# A nanobody against an Actinomycetes ATP-binding protein

Our starting design was a nanobody of 115 residues, lying across several strands and neighbouring loops of its target, an ATP-binding protein from Actinomycetes.

The target: MRASAAYDGSESIGEARAVASDFLARVHAESGAAVGPDLGLVLPLVVSELVTNVRKYAPGPYMLELELVHDGLEVSVWDSDPALPAVREHDPTRIGGHGLEIVTAVATSLRMRRESVGKRLTATLPLR

The starting binder: QVQLQESGGGLVQPGGSLRLSCAASGSISSIKMEGWYRQPPGKQREWVATIGSSGKTTYADSVKGRFAISRDNAKNTVYLQMNDLKPEDTAVYYCNAIELGRWSWGQGTQVTVSS

Predicted structure:
Amino acid sequence: MRASAAYDGSESIGEARAVASDFLARVHAESGAAVGPDLGLVLPLVVSELVTNVRKYAPGPYMLELELVHDGLEVSVWDSDPALPAVREHDPTRIGGHGLEIVTAVATSLRMRRESVGKRLTATLPLR
Amino acid sequence: QVQLQESGGGLVQPGGSLRLSCAASGSISSIKMEGWYRQPPGKQREWVATIGSSGKTTYADSVKGRFAISRDNAKNTVYLQMNDLKPEDTAVYYCNAIELGRWSWGQGTQVTVSS
């Protein structure tokens, strides 16, 4: 099961969250009770953080992809900026720059890969 | 799959104009957005302009007011009109088409702005 959306960069973040909510409803309807209670909160959060990162640092179009896999739910954003995010030291006094830290705290993994143009960030979330 | 072919690049003096063309063929009915990117010498590819299926256009700040993207649906061709060209606009320009889950790219056309 897979959902994809493409954005020109001017849309509200709410449009991306709506795609995530619709996808989760499909997963629940088709998988039955295999979905854990926190995913309804975690998935929109991860989508919001990844999309916010793209909109702030990679002007132009991006794509959101959601995919149900064996061990979880993959959330991917592919943008046009090839620069990979740097790992930042934890600093509770830093203003901003915490979005990917939040993703790494709630996701099973966060993978980053440079593409021929731009990059793809993929977070894997547990279903339960 | 969509195939893209750019044309219209060349050498032009500062302040001059060029129009780039991008002809699309193949499974073009699946295209959601089209656009232009550029790669300046020694730099990474950067976004220039996008046109959506509705005709909505968006531009990078560095080209707003100087460049205009348009589409001729009868010819399946996207244009980039570049006016008031500057040396920093020198780059290989790439046409792009976005389908759900797929990015398609042309081969690129060189634009050189030099006196």
């Amino acid at each position: 099961m897979r959902a994809s959306a493409a954005y020109d960069g001017s849309e509200s973040i709410g449009e991306a969250r709506a795609v995530a909510s619709d996808f989760l409803a499909r997963v629940h309807a088709e998988s039955g009770a295999a979905v854990g209670p926190d995913l309804g909160l975690v998935l929109p959060l991860v989508v919001s953080e990844l999309v916010t990162n793209v909109r702030k640092y990679a002007p132009g179009p991006y794509m959101l992809e959601l995919e149900l896999v064996h061990d979880g739910l993959e959330v991917s954003v592919w943008d046009s900026d090839p620069a990979l995010p740097a790992v930042r030291e934890h600093d509770p006094t830093r203003i901003g720059g915490h979005g990917l830290e939040i993703v790494t705290a709630v996701a099973t993994s966060l993978r980053m890969r440079r593409e021929s143009v731009g990059k793809r960030l993929t977070a894997t979330l547990p279903l339960r | 799959q969509v195939q893209l072919q750019e044309s219209g690049g060349g050498l032009v003096q500062p302040g001059g104009s060029l129009r780039l063309s991008c002809a699309a063929s193949g499974s073009i009915s699946s295209i959601k957005m089209e656009g232009w990117y550029r790669q300046p010498p020694g730099k990474q590819r950067e976004w220039v302009a996008t046109i959506g299926s509705s005709g909505k256009t968006t531009y990078a700040d560095s080209v707003k007011g100087r460049f205009a993207i348009s589409r001729d649906n009868a010819k399946n061709t996207v244009y980039l009109q570049m006016n008031d060209l500057k040396p920093e606009d020198t780059a290989v320009y790439y046409c792009n088409a976005i389908e759900l889950g797929r990015w398609s790219w042309g081969q690129g056309t060189q634009v050189t702005v030099s006196s």

Nothing was measured; every structure and outcome here was predicted by a model. Numbering is sequential along each chain, with no antibody scheme.

The binder's CDR3 rested on the strands, with I98 and W103 against target P61 and M63. In CDR1, M33 covered target A6, Y7 and D8, while K56 in CDR2 paired with that same aspartate. The framework joined in too, with W47 on the target's P59 to P61 loop, and R45 and W105 on target V117.

Each step made substitutions in the current lead, the best binder so far, which at first was the starting design.

## 1. E to Q at position 99

This CDR3 glutamate only grazed target M63. The glutamine mutant was predicted to be about affinity-neutral and was not kept. It grazed the same residue, so the charge here probably mattered little.

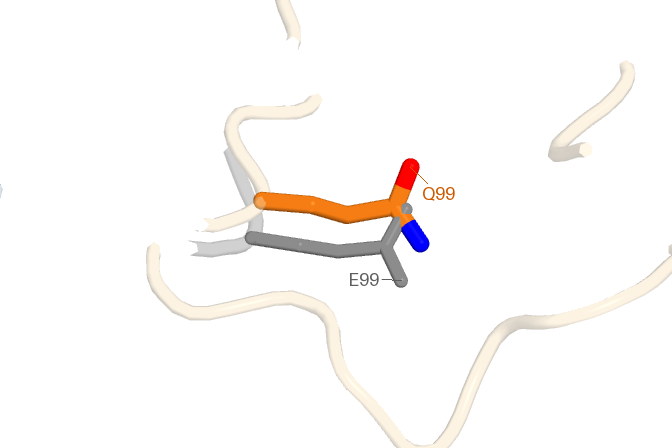
E to Q at position 99, with the old side chain gray and the new orange; target residues, blue in the close-ups, were too distant to draw here. Each close-up shows one of several predicted models, with close polar atoms joined by dashes; the text goes by what most predictions agree on, which may be fewer bonds.

## 2. G to D at position 101

This CDR3 glycine lightly touched target M63 and E65. With aspartate in its place, predicted affinity fell. The new residue merely brushed target W78. Perhaps the loop needed glycine's flexibility, and an acid near target E65 may have added repulsion.

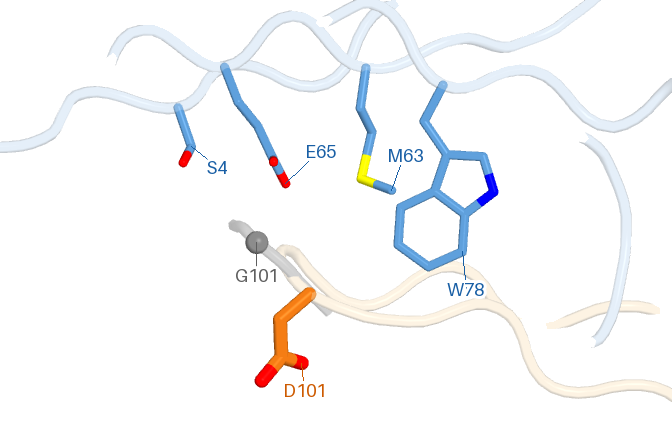
G to D at position 101, with target S4, M63, E65 and W78.

## 3. I to Y at position 98

The isoleucine sat against target P61 and M63. The tyrosine variant showed a large loss in computed affinity and could not be placed reliably on the target. An aromatic ring may have been the wrong shape for this central spot.

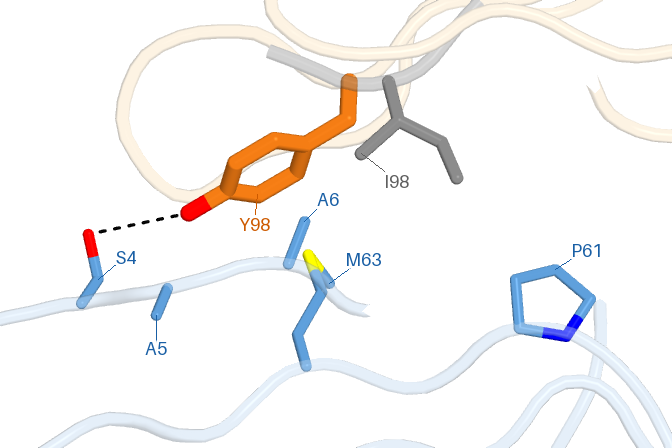
I to Y at position 98, with target A6, P61 and M63.

## 4. K to T at position 56, I to L at position 98

The lysine formed a salt bridge with target D8 and a hydrogen bond to S10, while the isoleucine met target P61 and M63. Predicted affinity after both substitutions turned out far lower. No dependable pose emerged, and this step alone could not divide the blame.

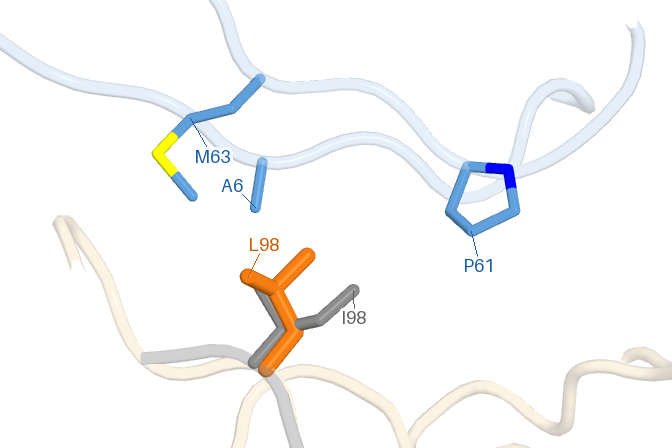
I to L at position 98, with target A6, P61 and M63.

## 5. K to T at position 56

Here only the lysine that held target D8 and S10 was replaced. The prediction classed this mutant as affinity-reducing. Threonine scarcely reached D8, and losing both polar bonds was the likely cost. The fall was smaller than in step 4, suggesting that leucine had done additional harm there.

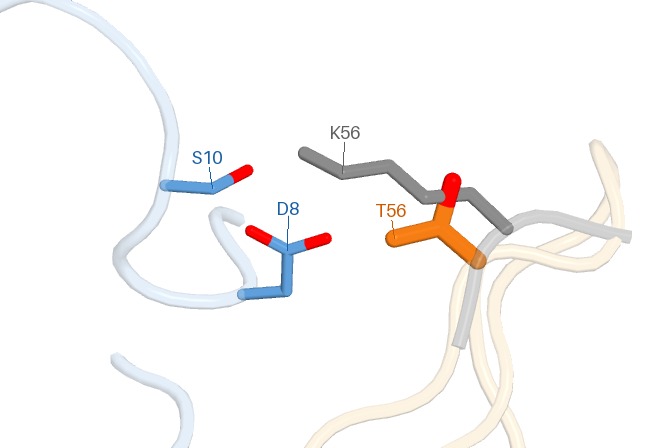
K to T at position 56, with target D8 and S10.

## 6. K to Y at position 56, G to L at position 101

The lysine bonded to target D8 and S10, and the glycine skimmed target M63 and E65. When both were changed, modelled affinity fell. Tyrosine lay against target D8 and S10, and leucine against target R2 and E65. That packing apparently could not make up for the lost polar bonds, the lost glycine, or both.

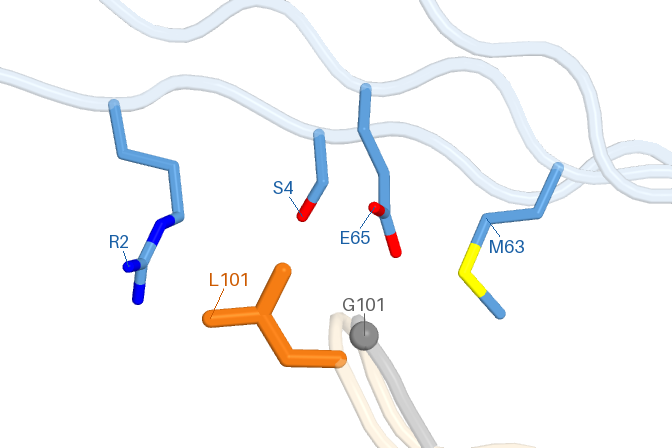
G to L at position 101, with target R2, S4, M63 and E65.

## 7. T to Y at position 58

This CDR2 threonine made only glancing contact with target D8 and S10. The variant showed a steep loss in predicted affinity, with no trustworthy pose. A rigid ring may have fitted poorly beside that target loop.

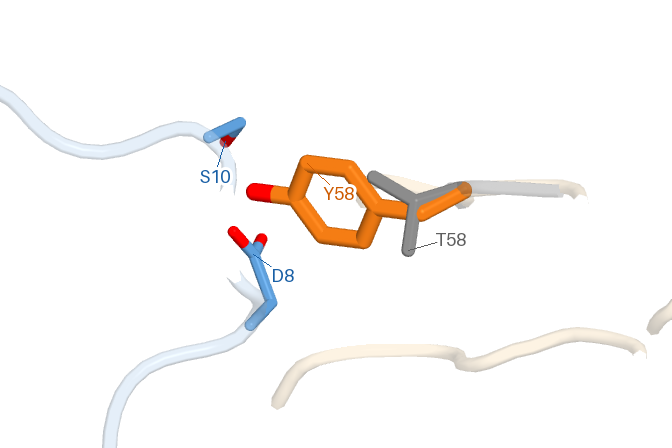
T to Y at position 58, laid onto the earlier design's pose, with target D8 and S10.

## 8. T to F at position 50, G to A at position 101

The threonine, in CDR2, rested on target P61, and the glycine just reached target M63 and E65. Computed affinity came out much lower, and the binder's placement was uncertain. Both substitutions added bulk, so either could have caused crowding.

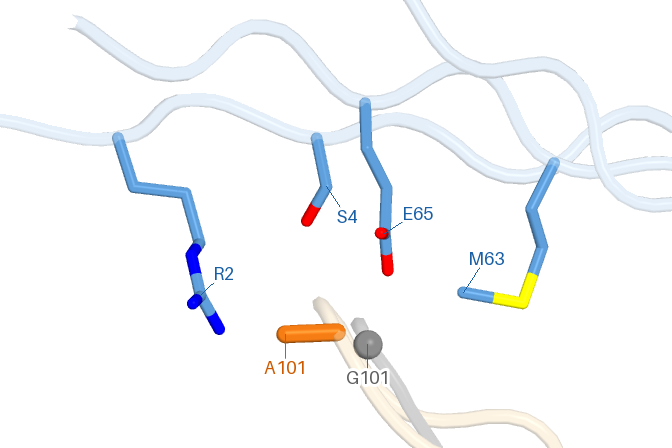
G to A at position 101, with target R2, S4, M63 and E65.

## 9. M to I at position 33, L to P at position 100

The methionine covered target A6 through D8, and the CDR3 leucine lay on target S4 and A5. The double mutant was predicted to be roughly affinity-neutral, so the starting design remained the current lead.

Isoleucine kept methionine's partners and added target P61, while proline hardly touched target S4. The backbone of binder G101 gained a hydrogen bond to that serine, but binder K56 lost both polar bonds. Gains and losses may have cancelled.

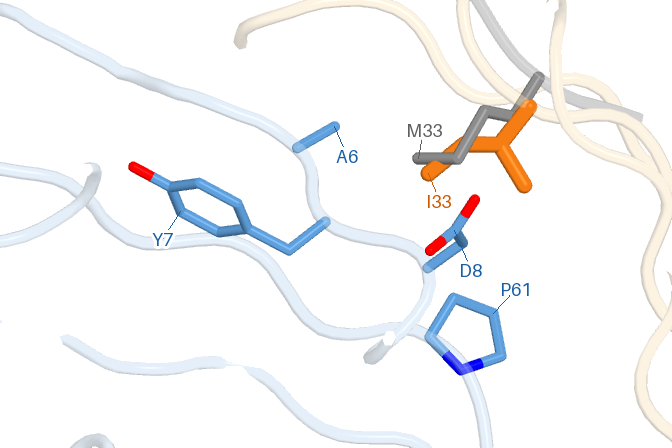
M to I at position 33, with target A6, Y7, D8 and P61.

## 10. T to S at position 58, G to R at position 101

The threonine brushed target D8 and S10, and the glycine target M63 and E65. With these substitutions, expected affinity dropped sharply. There was no reliable pose whose contacts could explain why.

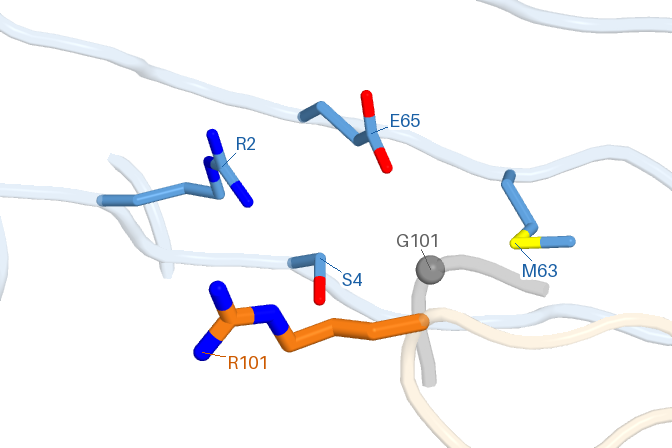
G to R at position 101, with target R2, S4, M63 and E65.

## 11. G to R at position 101

Now the glycine beside target M63 and E65 was replaced on its own. This variant showed a large predicted loss in affinity, again without a credible pose. Arginine alone was therefore enough, despite the nearby glutamate. Small size or backbone freedom probably mattered more here than charge.

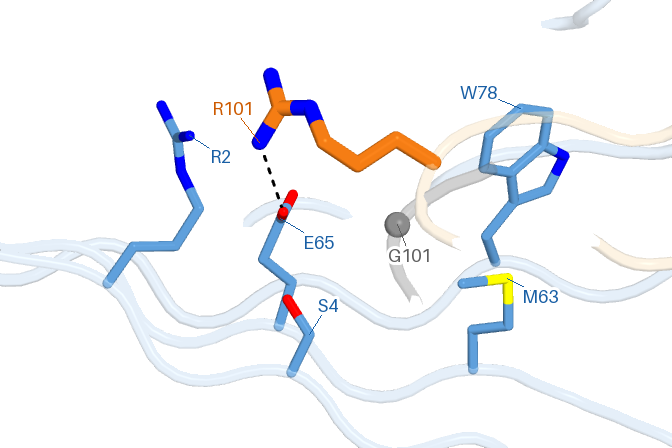
G to R at position 101, with target R2, S4, M63, E65 and W78.

## 12. T to R at position 58, L to P at position 100

The threonine grazed target D8 and S10, and the leucine covered target S4 and A5. Predicted affinity turned out higher, and both substitutions entered the current lead.

Arginine hydrogen-bonded to the backbone of target D8 and lay along D8 and G9. Proline only skimmed target S4 and M63, and binder I98 lost its packing on M63. A long, flexible hydrogen-bond donor plausibly suited the target's loop, although neither substitution was tried alone.

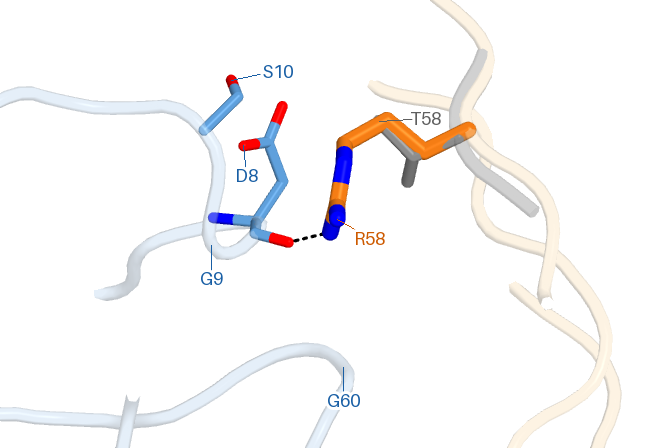
T to R at position 58, with target D8, G9, S10 and G60.

## 13. T to F at position 50, P to G at position 100

The threonine sat on target P61, and the newly installed proline brushed target S4 and M63. The mutant was predicted to be strongly affinity-reducing, with no convincing pose. The parallel with step 8 suggested that phenylalanine crowded target P61, though glycine could also have loosened CDR3.

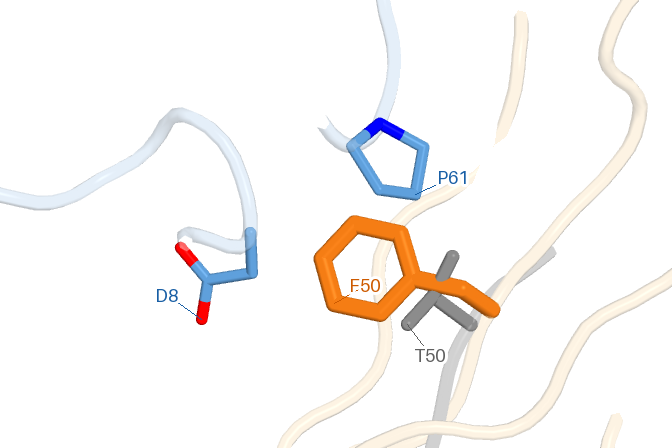
T to F at position 50, with target D8 and P61.

## 14. K to M at position 32

This CDR1 lysine had no lasting contact with the target. With methionine there, modelled affinity rose, and the variant became the current lead.

Methionine settled against target S4, A5, A6 and M63. Binder I98 regained target M63, while binder W103 lost it and binder T50 left target P61. A flexible, nonpolar side chain probably suited this largely hydrophobic strand surface, where burying lysine's charge would have been costly.

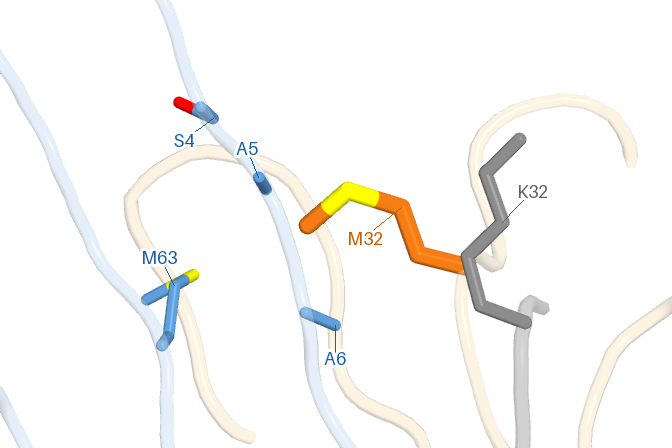
K to M at position 32, with target S4, A5, A6 and M63.

## 15. G to K at position 52

This CDR2 glycine had no consistent partner on the target. The variant showed essentially no change in predicted affinity and was set aside. Lysine met target D8 and formed a salt bridge with target E11, but binder W47 and I98 each lost some packing. Those losses may have offset the bridge, and exposed ion pairs often contribute little anyway.

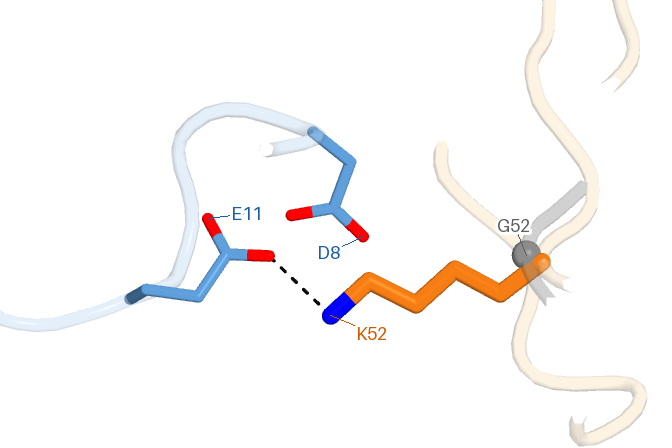
G to K at position 52, with target D8 and E11.

## 16. R to K at position 102

This CDR3 arginine lightly touched target M63 and W78. Computed affinity turned out about unchanged, and the current lead stood. Lysine kept the charge and the same faint contacts, which likely explained the result.

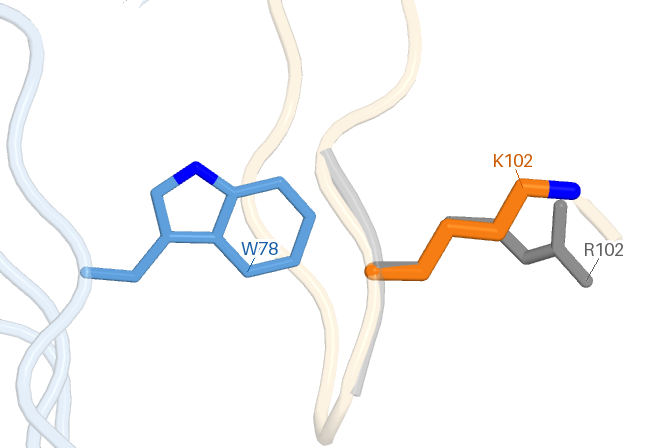
R to K at position 102, with target W78.

## What the predictions favored

The best design came from step 14, carrying K to M at position 32, T to R at position 58 and L to P at position 100. It was predicted to bind better than the start, with moderate confidence in its interface.

The final binder: QVQLQESGGGLVQPGGSLRLSCAASGSISSIMMEGWYRQPPGKQREWVATIGSSGKTRYADSVKGRFAISRDNAKNTVYLQMNDLKPEDTAVYYCNAIEPGRWSWGQGTQVTVSS

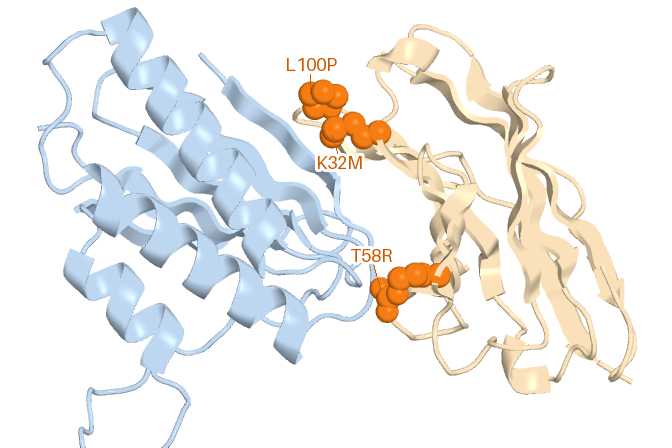
The final complex, with the target pale blue, the binder pale orange and the side chains that differ from the start as orange spheres.

So what did this target want? Over its strands and P61, the predictions favored nonpolar packing from binder M32, M33, I98 and W103. At its D8 to S10 loop, they favored long, positively charged hydrogen-bond donors, binder K56 and probably R58. The binder's framework residues Y37, Q44, R45, W47 and W105 completed the interface but were never varied.

Binder positions 52, 99 and 102 tolerated the substitutions tried, as did 33 and 100 when changed together to isoleucine and proline. The predictions favored keeping glycine at 101, isoleucine at 98 and lysine at 56, and avoiding aromatic rings at 58, 98 and probably 50.